Client: The target is the molybdopterin synthase catalytic subunit from Pseudomonadota: MDVRVQEEPFDAAAEYAAFRAADGRGATVMFTGTVRGHGADADIAAMTLEHYPAMTGKVLEDIVAEARARWPLKAVRVIHRHGRLTPGEEIVLVLTAADHRHDAFAAAQFLMDWLKTKAPFWKREETASGPRWVGAKSSDDEAAARWEK

The starting binder is a nanobody: QVQLQESGGGLVQAGGSLRLSCAASERLDGFIAIGWFRQGPGKEREFAAAIFFSLGKPYYADSVKGRFTISRDNDKNTVYLQMNSLKPDDTAVYYCAAIKPEPSSSGGPGVGELYWGQGTQVTVSS

Modelled complex:
């Protein structure tokens, strides 16, 4: 199964070992993304990621299917967390395997860029009556756009 | 600031059709996705349909698949929900929702910002 969405932490070393055991020879890439304790919200002790489960898995599977369509991958694993995350916790794990390192690296980078800008997760907004309006920024769209045809 | 304005709700008999509109205050290609959620009497808000713009693909809840169709008009910055074969169980307030990319400075990968419209009532009589 290429995609897993979960609230609980994953064990990246265990996931890599299981992935490599199923993998043939060639190149394997592992990437983890973590919660940073710094930036525009420098004092934030935690953030909460929300999603709609009926949609999330399908969207992530389609992103992975696009990576498999573009590169000859032997294997791929994506684990994405939701819920409450604190600085230093891993949010996402990406594993790719291919006969050649270029393909494994390119697919891993594509998956991260697209997950960052196209995945159906958002920060929880706390209001008594519903939605909050926030400003927009575009820097991550430029990173993802390099993979569009 | 992003604003979403729904229209097209109303009263319709079972078996009938209705088309909802969601006009966005910005170009559609600046969003990750725009879609529709609904909240029926005594129920929690639930996903109905969404279109993801860079993926170019609509997604539907199982309860509406085959009966609802989501579409867009980029020139009008508007997303539509065509609702056919309506049932009394489709009675709900329908909310337009949009996800925009969040700047990477505040978090990890895969995080967006969610915006909601004010909702439009759909009532399906038996």
């Amino acid at each position: 199964m290429d995609v897993r969405v979960q609230e609980e932490p994953f064990d990246a070393a265990a996931e890599y070992a299981a992935f490599r055991a199923a993998d043939g020879r060639g190149a394997t890439v592992m990437f983890t993304g973590t919660v940073r304790g710094h930036g525009a919200d420098a004092d934030i002790a935690a953030m909460t990621l929300e999603h709609y489960p009926a949609m999330t898995g399908k969207v992530l599977e389609d992103i992975v299917a696009e990576a498999r369509a573009r590169w000859p991958l032997k294997a791929v694993r994506v684990i994405h967390r939701h819920g409450r995350l604190t600085p230093g916790e891993e949010i996402v794990l990406v594993l790719t395997a291919a006969d050649h390192r270029h393909d494994a690296f390119a697919a891993a980078q594509f998956l991260m860029d697209w997950l960052k800008t196209k995945a159906p997760f958002w920060k929880r907004e706390e209001t008594a009556s519903g939605p909050r309006w926030v400003g927009a920024k575009s820097s991550d769209d430029e990173a993802a756009a390099r993979w569009e045809k | 600031q992003v604003q979403l304005q729904e229209s097209g709700g109303g009263l319709v008999q079972a078996g009938g059709s209705l088309r909802l509109s969601c006009a966005a205050s910005e170009r559609l290609d600046g969003f990750i996705a725009i879609g529709w959620f609904r909240q029926g009497p005594g129920k929690e808000r639930e996903f109905a349909a969404a279109i993801f713009f860079s993926l170019g693909k609509p997604y539907y809840a199982d309860s509406v698949k085959g009966r609802f169709t989501i579409s867009r008009d980029n020139d009008k910055n508007t997303v539509y929900l065509q609702m056919n074969s309506l049932k009394p169980d489709d009675t709900a307030v329908y909310y337009c929702a949009a996800i925009k990319p969040e700047p990477s400075s505040s978090g990890g990968p895969g995080v967006g910002e969610l915006y909601w419209g004010q909702g439009t009532q759909v009532t399906v009589s038996s």

Where do they meet?

Consultant: The nanobody's CDR2 lies against target Met55, Val59 and Asp62, its framework covers target Tyr52, and CDR3 follows target Phe121 to Lys123. Numbering is sequential along each chain, not by an antibody scheme. All structures and effects on binding here are computed, not measured.

Client: Might the design with isoleucine 32 to leucine, phenylalanine 52 to tyrosine and glycine 112 to leucine bind more poorly?

Consultant: Yes, poorer binding is expected, so the start remains the running best. Originally, binder Ile32 meets target Thr117 and Lys118, binder Phe52 meets target Met55, Val59 and Pro120, and binder Gly112 pairs with the target backbone. The variant has no reliable pose to show which mutation hurts.

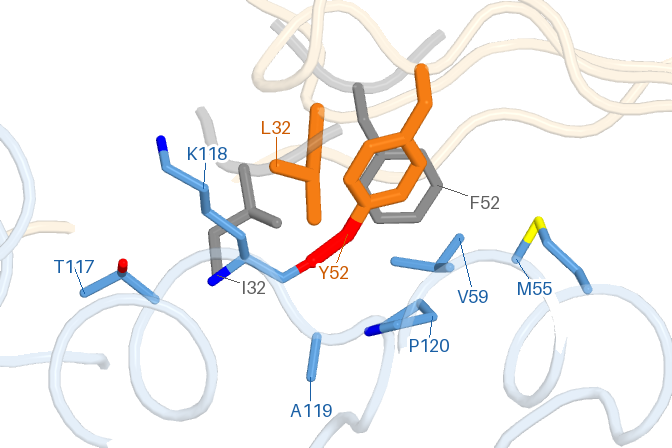
Phenylalanine 52 to tyrosine and isoleucine 32 to leucine near target Met55 and Lys118, with old side chains gray, new ones orange and target residues blue. Each close-up shows one of several predicted models, with close polar atoms joined by dashes; the description keeps to bonds found in a majority of the models.

Client: Can you tell me if proline 109 to valine makes a weaker binder?

Consultant: Not weaker, just equivalent in the prediction, and it is not kept. The pose shifts, and the side chain trades target Met112 for Ile91 and Val92, perhaps an even exchange of hydrophobic contacts.

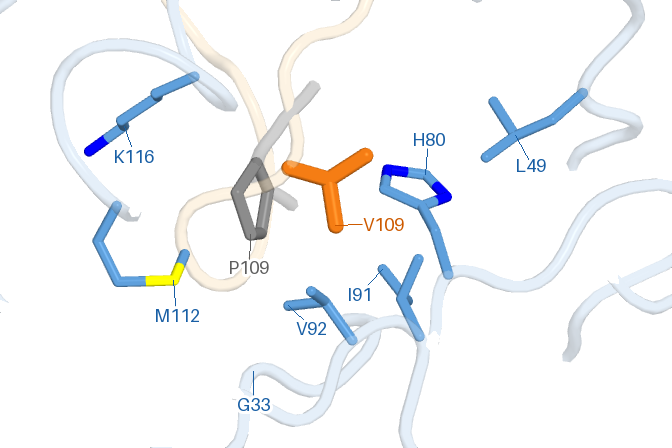
Proline 109 to valine, with target Ile91, Val92 and Met112.

Client: Does binding survive glycine 112 to histidine intact?

Consultant: Yes, and it is predicted to improve, making this the running best. Glycine makes backbone hydrogen bonds with target Phe121 and Lys123. In a shifted pose, histidine keeps the Lys123 bond, rests against Phe121 and hydrogen-bonds to the backbone of target Lys116 and Ala119. Its ring seems to suit a spot offering both packing and polar partners.

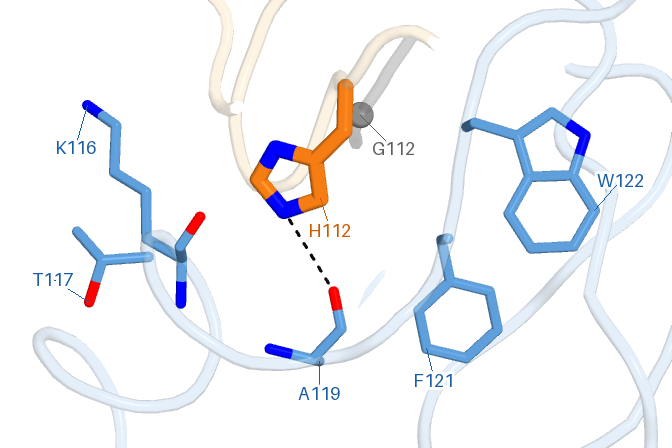
Glycine 112 to histidine, with target Lys116, Ala119 and Phe121.

Client: Might phenylalanine 52 to valine, serine 106 to threonine and histidine 112 to isoleucine give poorer binding?

Consultant: Yes, poorer binding is expected, and the design is dropped. It cannot be placed with confidence. Valine is smaller than the ring it replaces and isoleucine cannot make histidine's side-chain hydrogen bonds, so either could contribute.

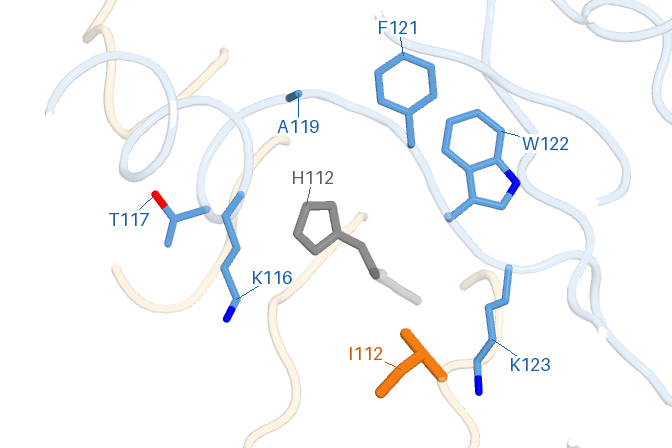
Histidine 112 to isoleucine, laid onto the earlier design's pose, with target Lys116, Ala119 and Phe121.

Client: I wonder whether serine 105 to glycine with glycine 110 to tyrosine makes a weaker binder.

Consultant: Just an equivalent one, as modelled, so the running best stands. Binder position 105 has no stable contact either way. Gly110 grazes target Lys116 and Phe121, whereas tyrosine lies against target Leu115 and Lys116 in a shifted pose, for no net gain.

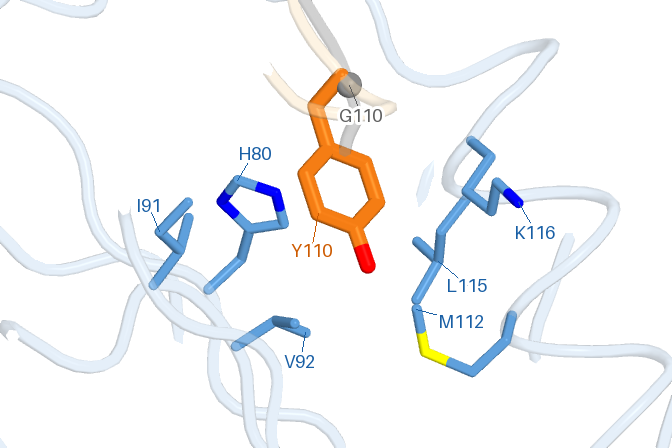
Glycine 110 to tyrosine, with target Leu115 and Lys116.

Client: Does binding survive leucine 55 to glutamine, serine 106 to aspartate and histidine 112 to glutamate?

Consultant: No, predicted binding weakens greatly, and none is kept. No dependable pose emerges. Binder Leu55 normally leans on target Trp114 and Lys118, where polar glutamine may fit less well, and a charged glutamate cannot donate hydrogen bonds as histidine can.

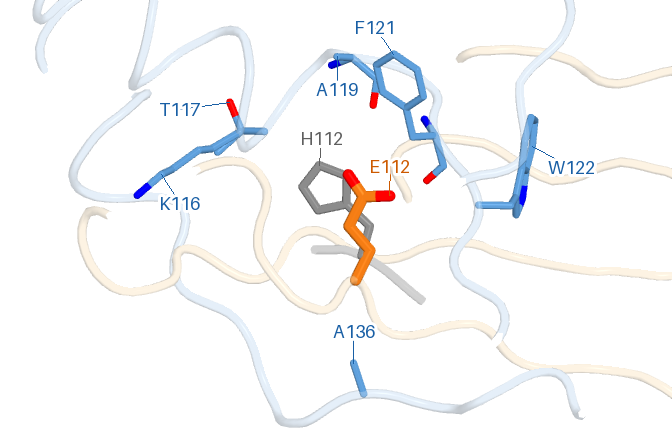
Histidine 112 to glutamate, with target Lys116, Ala119 and Phe121.

Client: Might serine 105 to aspartate, proline 109 to valine and glutamate 113 to tyrosine reduce binding?

Consultant: No; this design is expected to bind better and becomes the running best. Binder Asp105 only brushes target Arg36 and Lys137. Position 109 moves from target Lys116 to Gly33 and Ile91. Position 113, previously skimming target Trp122, now meets target Lys123 and Pro131 and hydrogen-bonds to the Arg132 backbone. The pose shifts and adds framework contacts too, so no single mutation earns the credit.

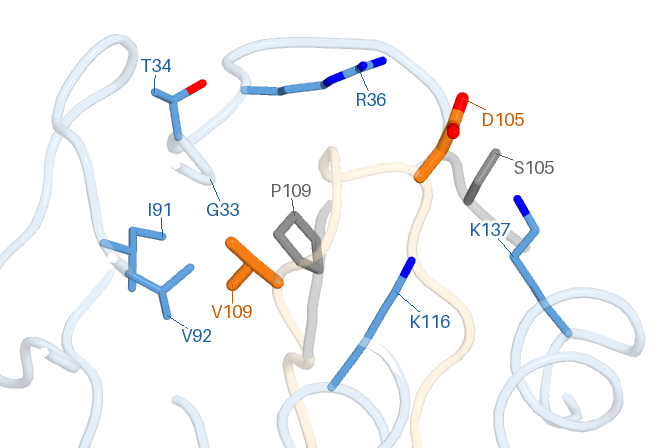
Proline 109 to valine and serine 105 to aspartate, with target Gly33, Arg36, Ile91 and Lys137.

Client: Do alanine 50 to asparagine and lysine 57 to histidine make it a weaker binder?

Consultant: Yes, far weaker by prediction, and both are discarded. Binder Lys57 forms a salt bridge with target Asp62 that mostly neutral histidine would probably lose. Asparagine might also crowd target Met55, which alanine just reaches. Without a trustworthy pose, both ideas remain inferences.

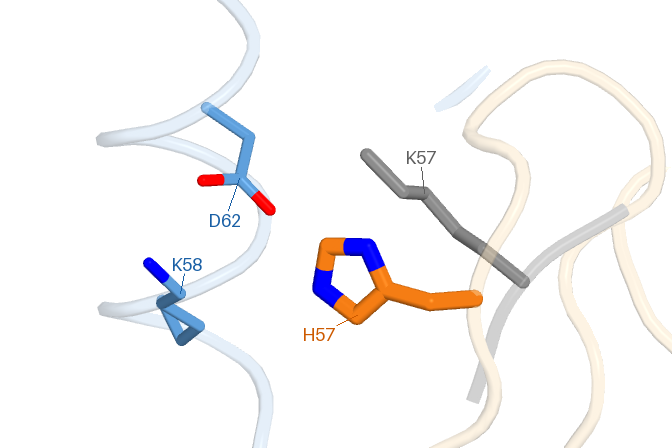
Lysine 57 to histidine, with target Lys58 and Asp62.

Client: Does binding withstand isoleucine 99 to valine, lysine 100 to glutamine and tyrosine 115 to leucine?

Consultant: No, it is computed to fall sharply, so the running best holds. Binder Ile99 sits against target Pro120 and Trp122, while binder Lys100 and, faintly, Tyr115 touch target Trp133. None of the replacements keeps a steady contact, and the framework packing rearranges as the pose moves.

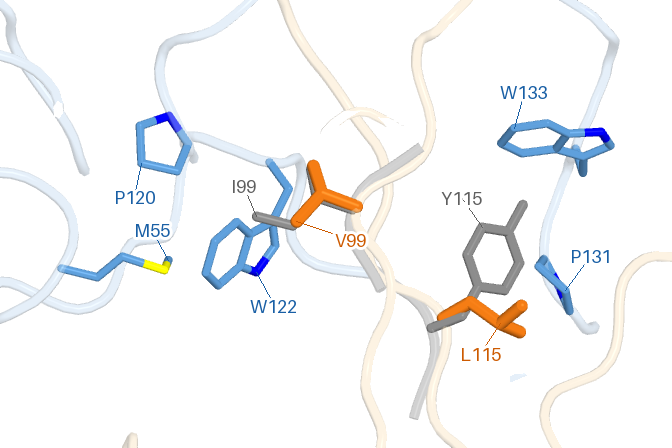
Isoleucine 99 to valine and tyrosine 115 to leucine, with target Pro120, Trp122 and Trp133.

Client: Might the design with proline 103 to aspartate and serine 106 to tyrosine bind more poorly?

Consultant: No; better binding is expected, and it becomes the running best. Aspartate gives up proline's contacts with target Ala136 and Lys137. Where serine only grazes target Thr34 and Arg36, tyrosine reaches target Ile44 and Met47. Covering that hydrophobic patch plausibly helps, though neither mutation appears alone.

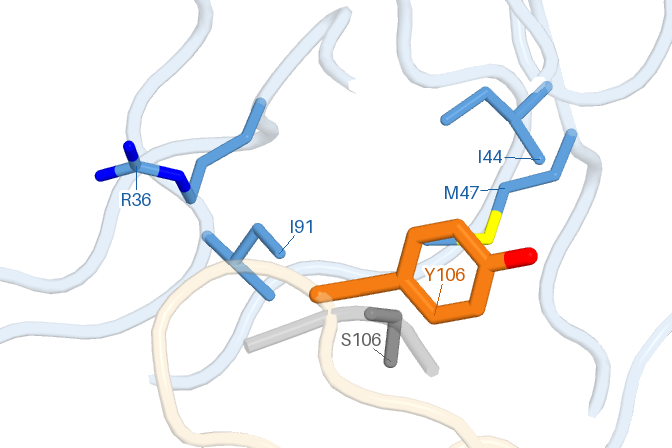
Serine 106 to tyrosine, with target Ile44 and Met47.

Client: Can you tell me if reverting histidine 112 to glycine weakens this binder?

Consultant: Yes, it is predicted to be weaker, so histidine stays. Glycine pairs with the backbone of target Phe121 and Lys123, but the ring's packing and its bonds to target Lys116 and Ala119 vanish. The pose shifts, and binder Phe37, Phe47 and Val111 lose contacts too. This isolates the histidine's value.

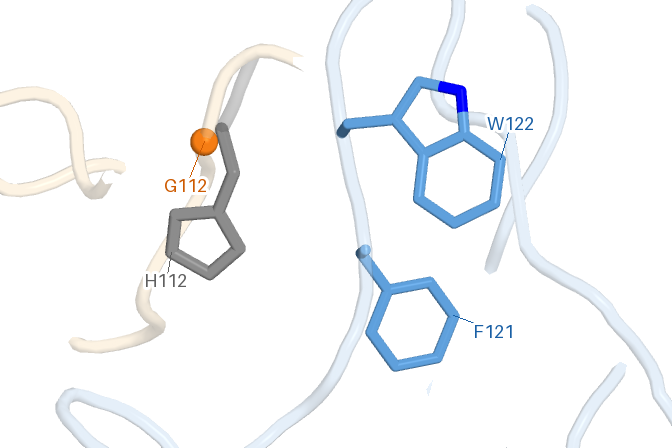
Histidine 112 to glycine, with the old binder laid onto the new pose beside target Phe121 and Trp122.

Client: Does binding survive isoleucine 99 to leucine together with histidine 112 to glycine?

Consultant: No, modelled binding weakens, and the pair is dropped. Leucine preserves the packing against target Pro120 and Trp122, so the missing histidine is the likelier cause, as the previous design suggests.

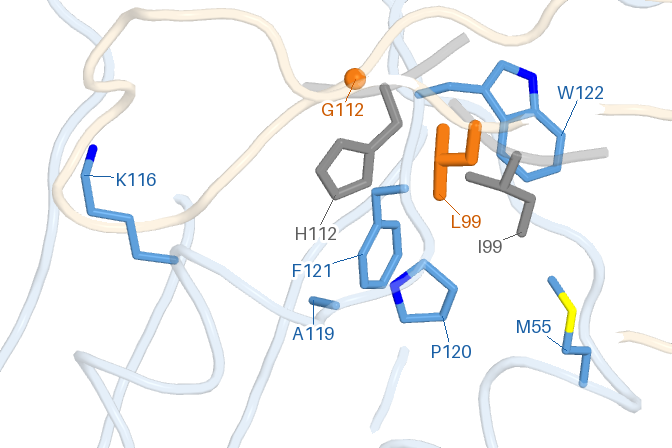
Histidine 112 to glycine and isoleucine 99 to leucine, with target Ala119, Pro120 and Trp122.

Client: Might isoleucine 99 to leucine, glutamate 102 to isoleucine and glycine 108 to serine lower binding?

Consultant: No; similar binding is expected, and the running best is unchanged. Leucine keeps the same partners, binder Ile102 skims target Lys123 and Val134, and binder Ser108 settles against target Phe31 and Gly33. The shifted pose separates binder Val109 from target Val92, so gains and losses may cancel.

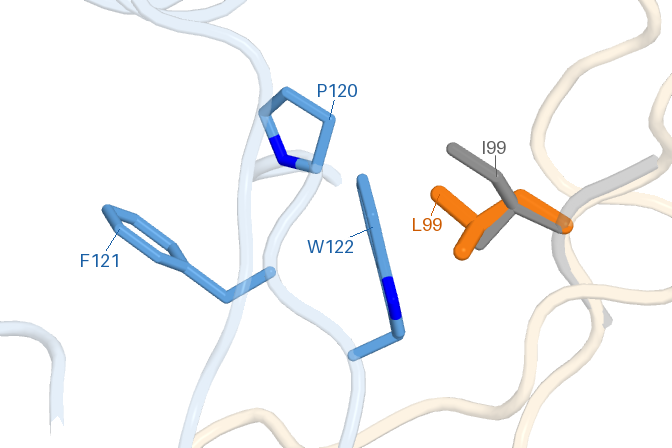
Isoleucine 99 to leucine, with the old binder laid onto the new pose beside target Pro120 and Trp122.

Client: I wonder whether glycine 30 to serine with isoleucine 99 to leucine makes a weaker binder.

Consultant: Yes, a weaker one is predicted, and neither is kept. Binder position 30 has no lasting contact before or after, and leucine still meets target Pro120 and Trp122. Binder Phe37 loses target Met55, but contacts at the mutated positions do not explain the decline.

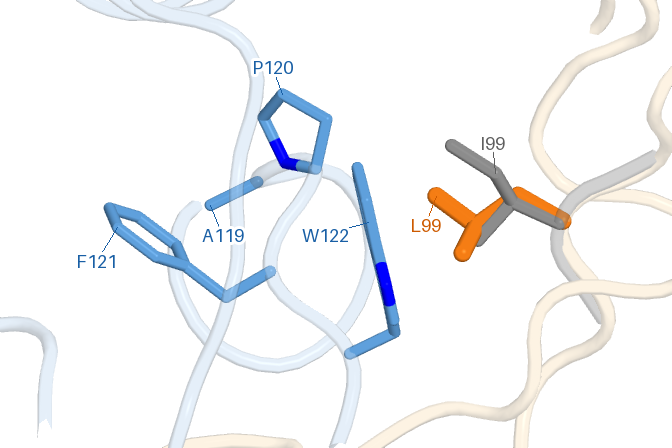
Isoleucine 99 to leucine near target Ala119, Pro120 and Trp122, with the old binder laid onto the new pose.

Client: Does binding stay intact with leucine 28 to isoleucine, glycine 107 to valine and histidine 112 to glycine?

Consultant: No, it is computed to weaken greatly, and the design is set aside. Binder position 28 has no steady contact either way. Beyond the histidine's loss, valine forfeits Gly107's backbone hydrogen bond with target Thr34, and the pose shifts. A branched side chain may hinder that close approach.

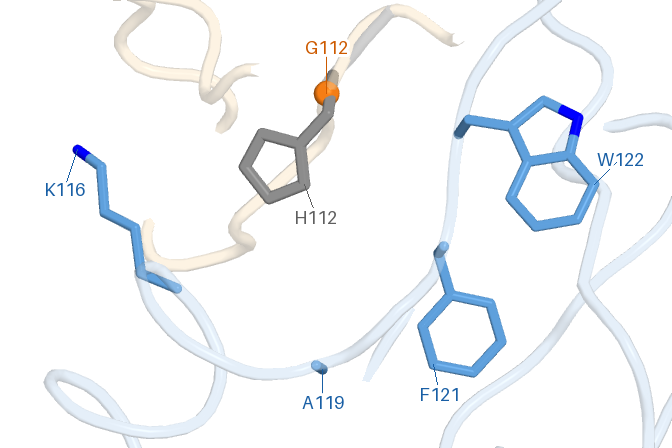
Histidine 112 to glycine, with target Lys116, Ala119, Phe121 and Trp122.

Client: Might glutamate 102 to isoleucine alone give poorer binding?

Consultant: No; binding is expected to be similar, so it is not adopted. Glutamate has no stable partner here. Isoleucine and binder Tyr106 both pick up contact with target Lys123, without evident benefit.

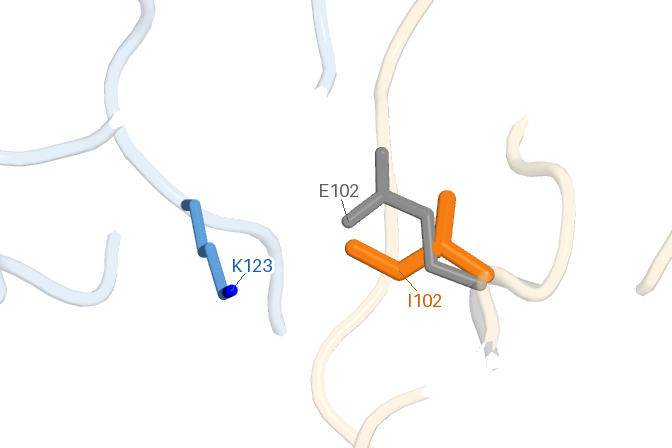
Glutamate 102 to isoleucine, with target Lys123.

Client: Which design is best overall?

Consultant: The one carrying Asp103, Asp105, Tyr106, Val109, His112 and Tyr113, all in CDR3. It is predicted to bind far better than the start, with moderate confidence in the interface. Its sequence is: QVQLQESGGGLVQAGGSLRLSCAASERLDGFIAIGWFRQGPGKEREFAAAIFFSLGKPYYADSVKGRFTISRDNDKNTVYLQMNSLKPDDTAVYYCAAIKPEDSDYGGVGVHYLYWGQGTQVTVSS

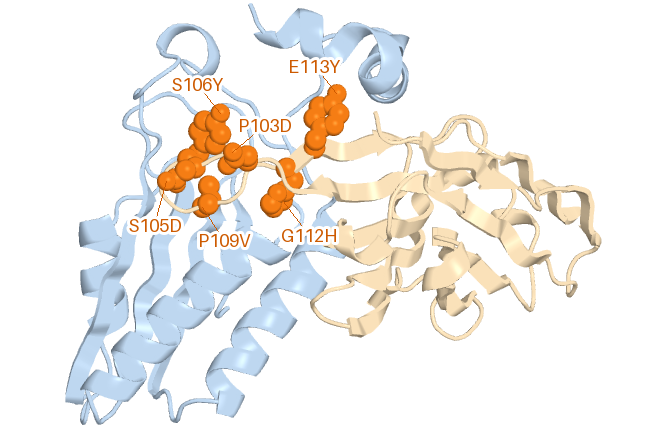
The whole final complex, with the target pale blue, the binder pale orange and side chains that differ from the start as orange spheres.

Client: What does this target want from a binder?

Consultant: The predictions most clearly favor histidine at binder position 112, packing against target Phe121 and Trp122 while hydrogen-bonding to the nearby backbone. With less direct support, they favor hydrophobic CDR3 side chains: Ile99 on target Pro120 and Trp122, Tyr106 on target Ile44 and Met47, and Val109 on target Ile91 and Val92. Binder Gly107 supplies a backbone bond to target Thr34.

Along the target's helix, the favored design keeps binder Phe37, Phe47 and Phe52 around target Met55, and binder Lys57 and Tyr59 bonded to target Asp62. The predictions argue against replacing His112 and, from combined mutations only, against shrinking binder Phe52 or Ile99, making Leu55 polar, removing Lys57's charge or enlarging Gly107. Extra contact at binder positions 102, 108 or 110 brings no predicted gain in these designs.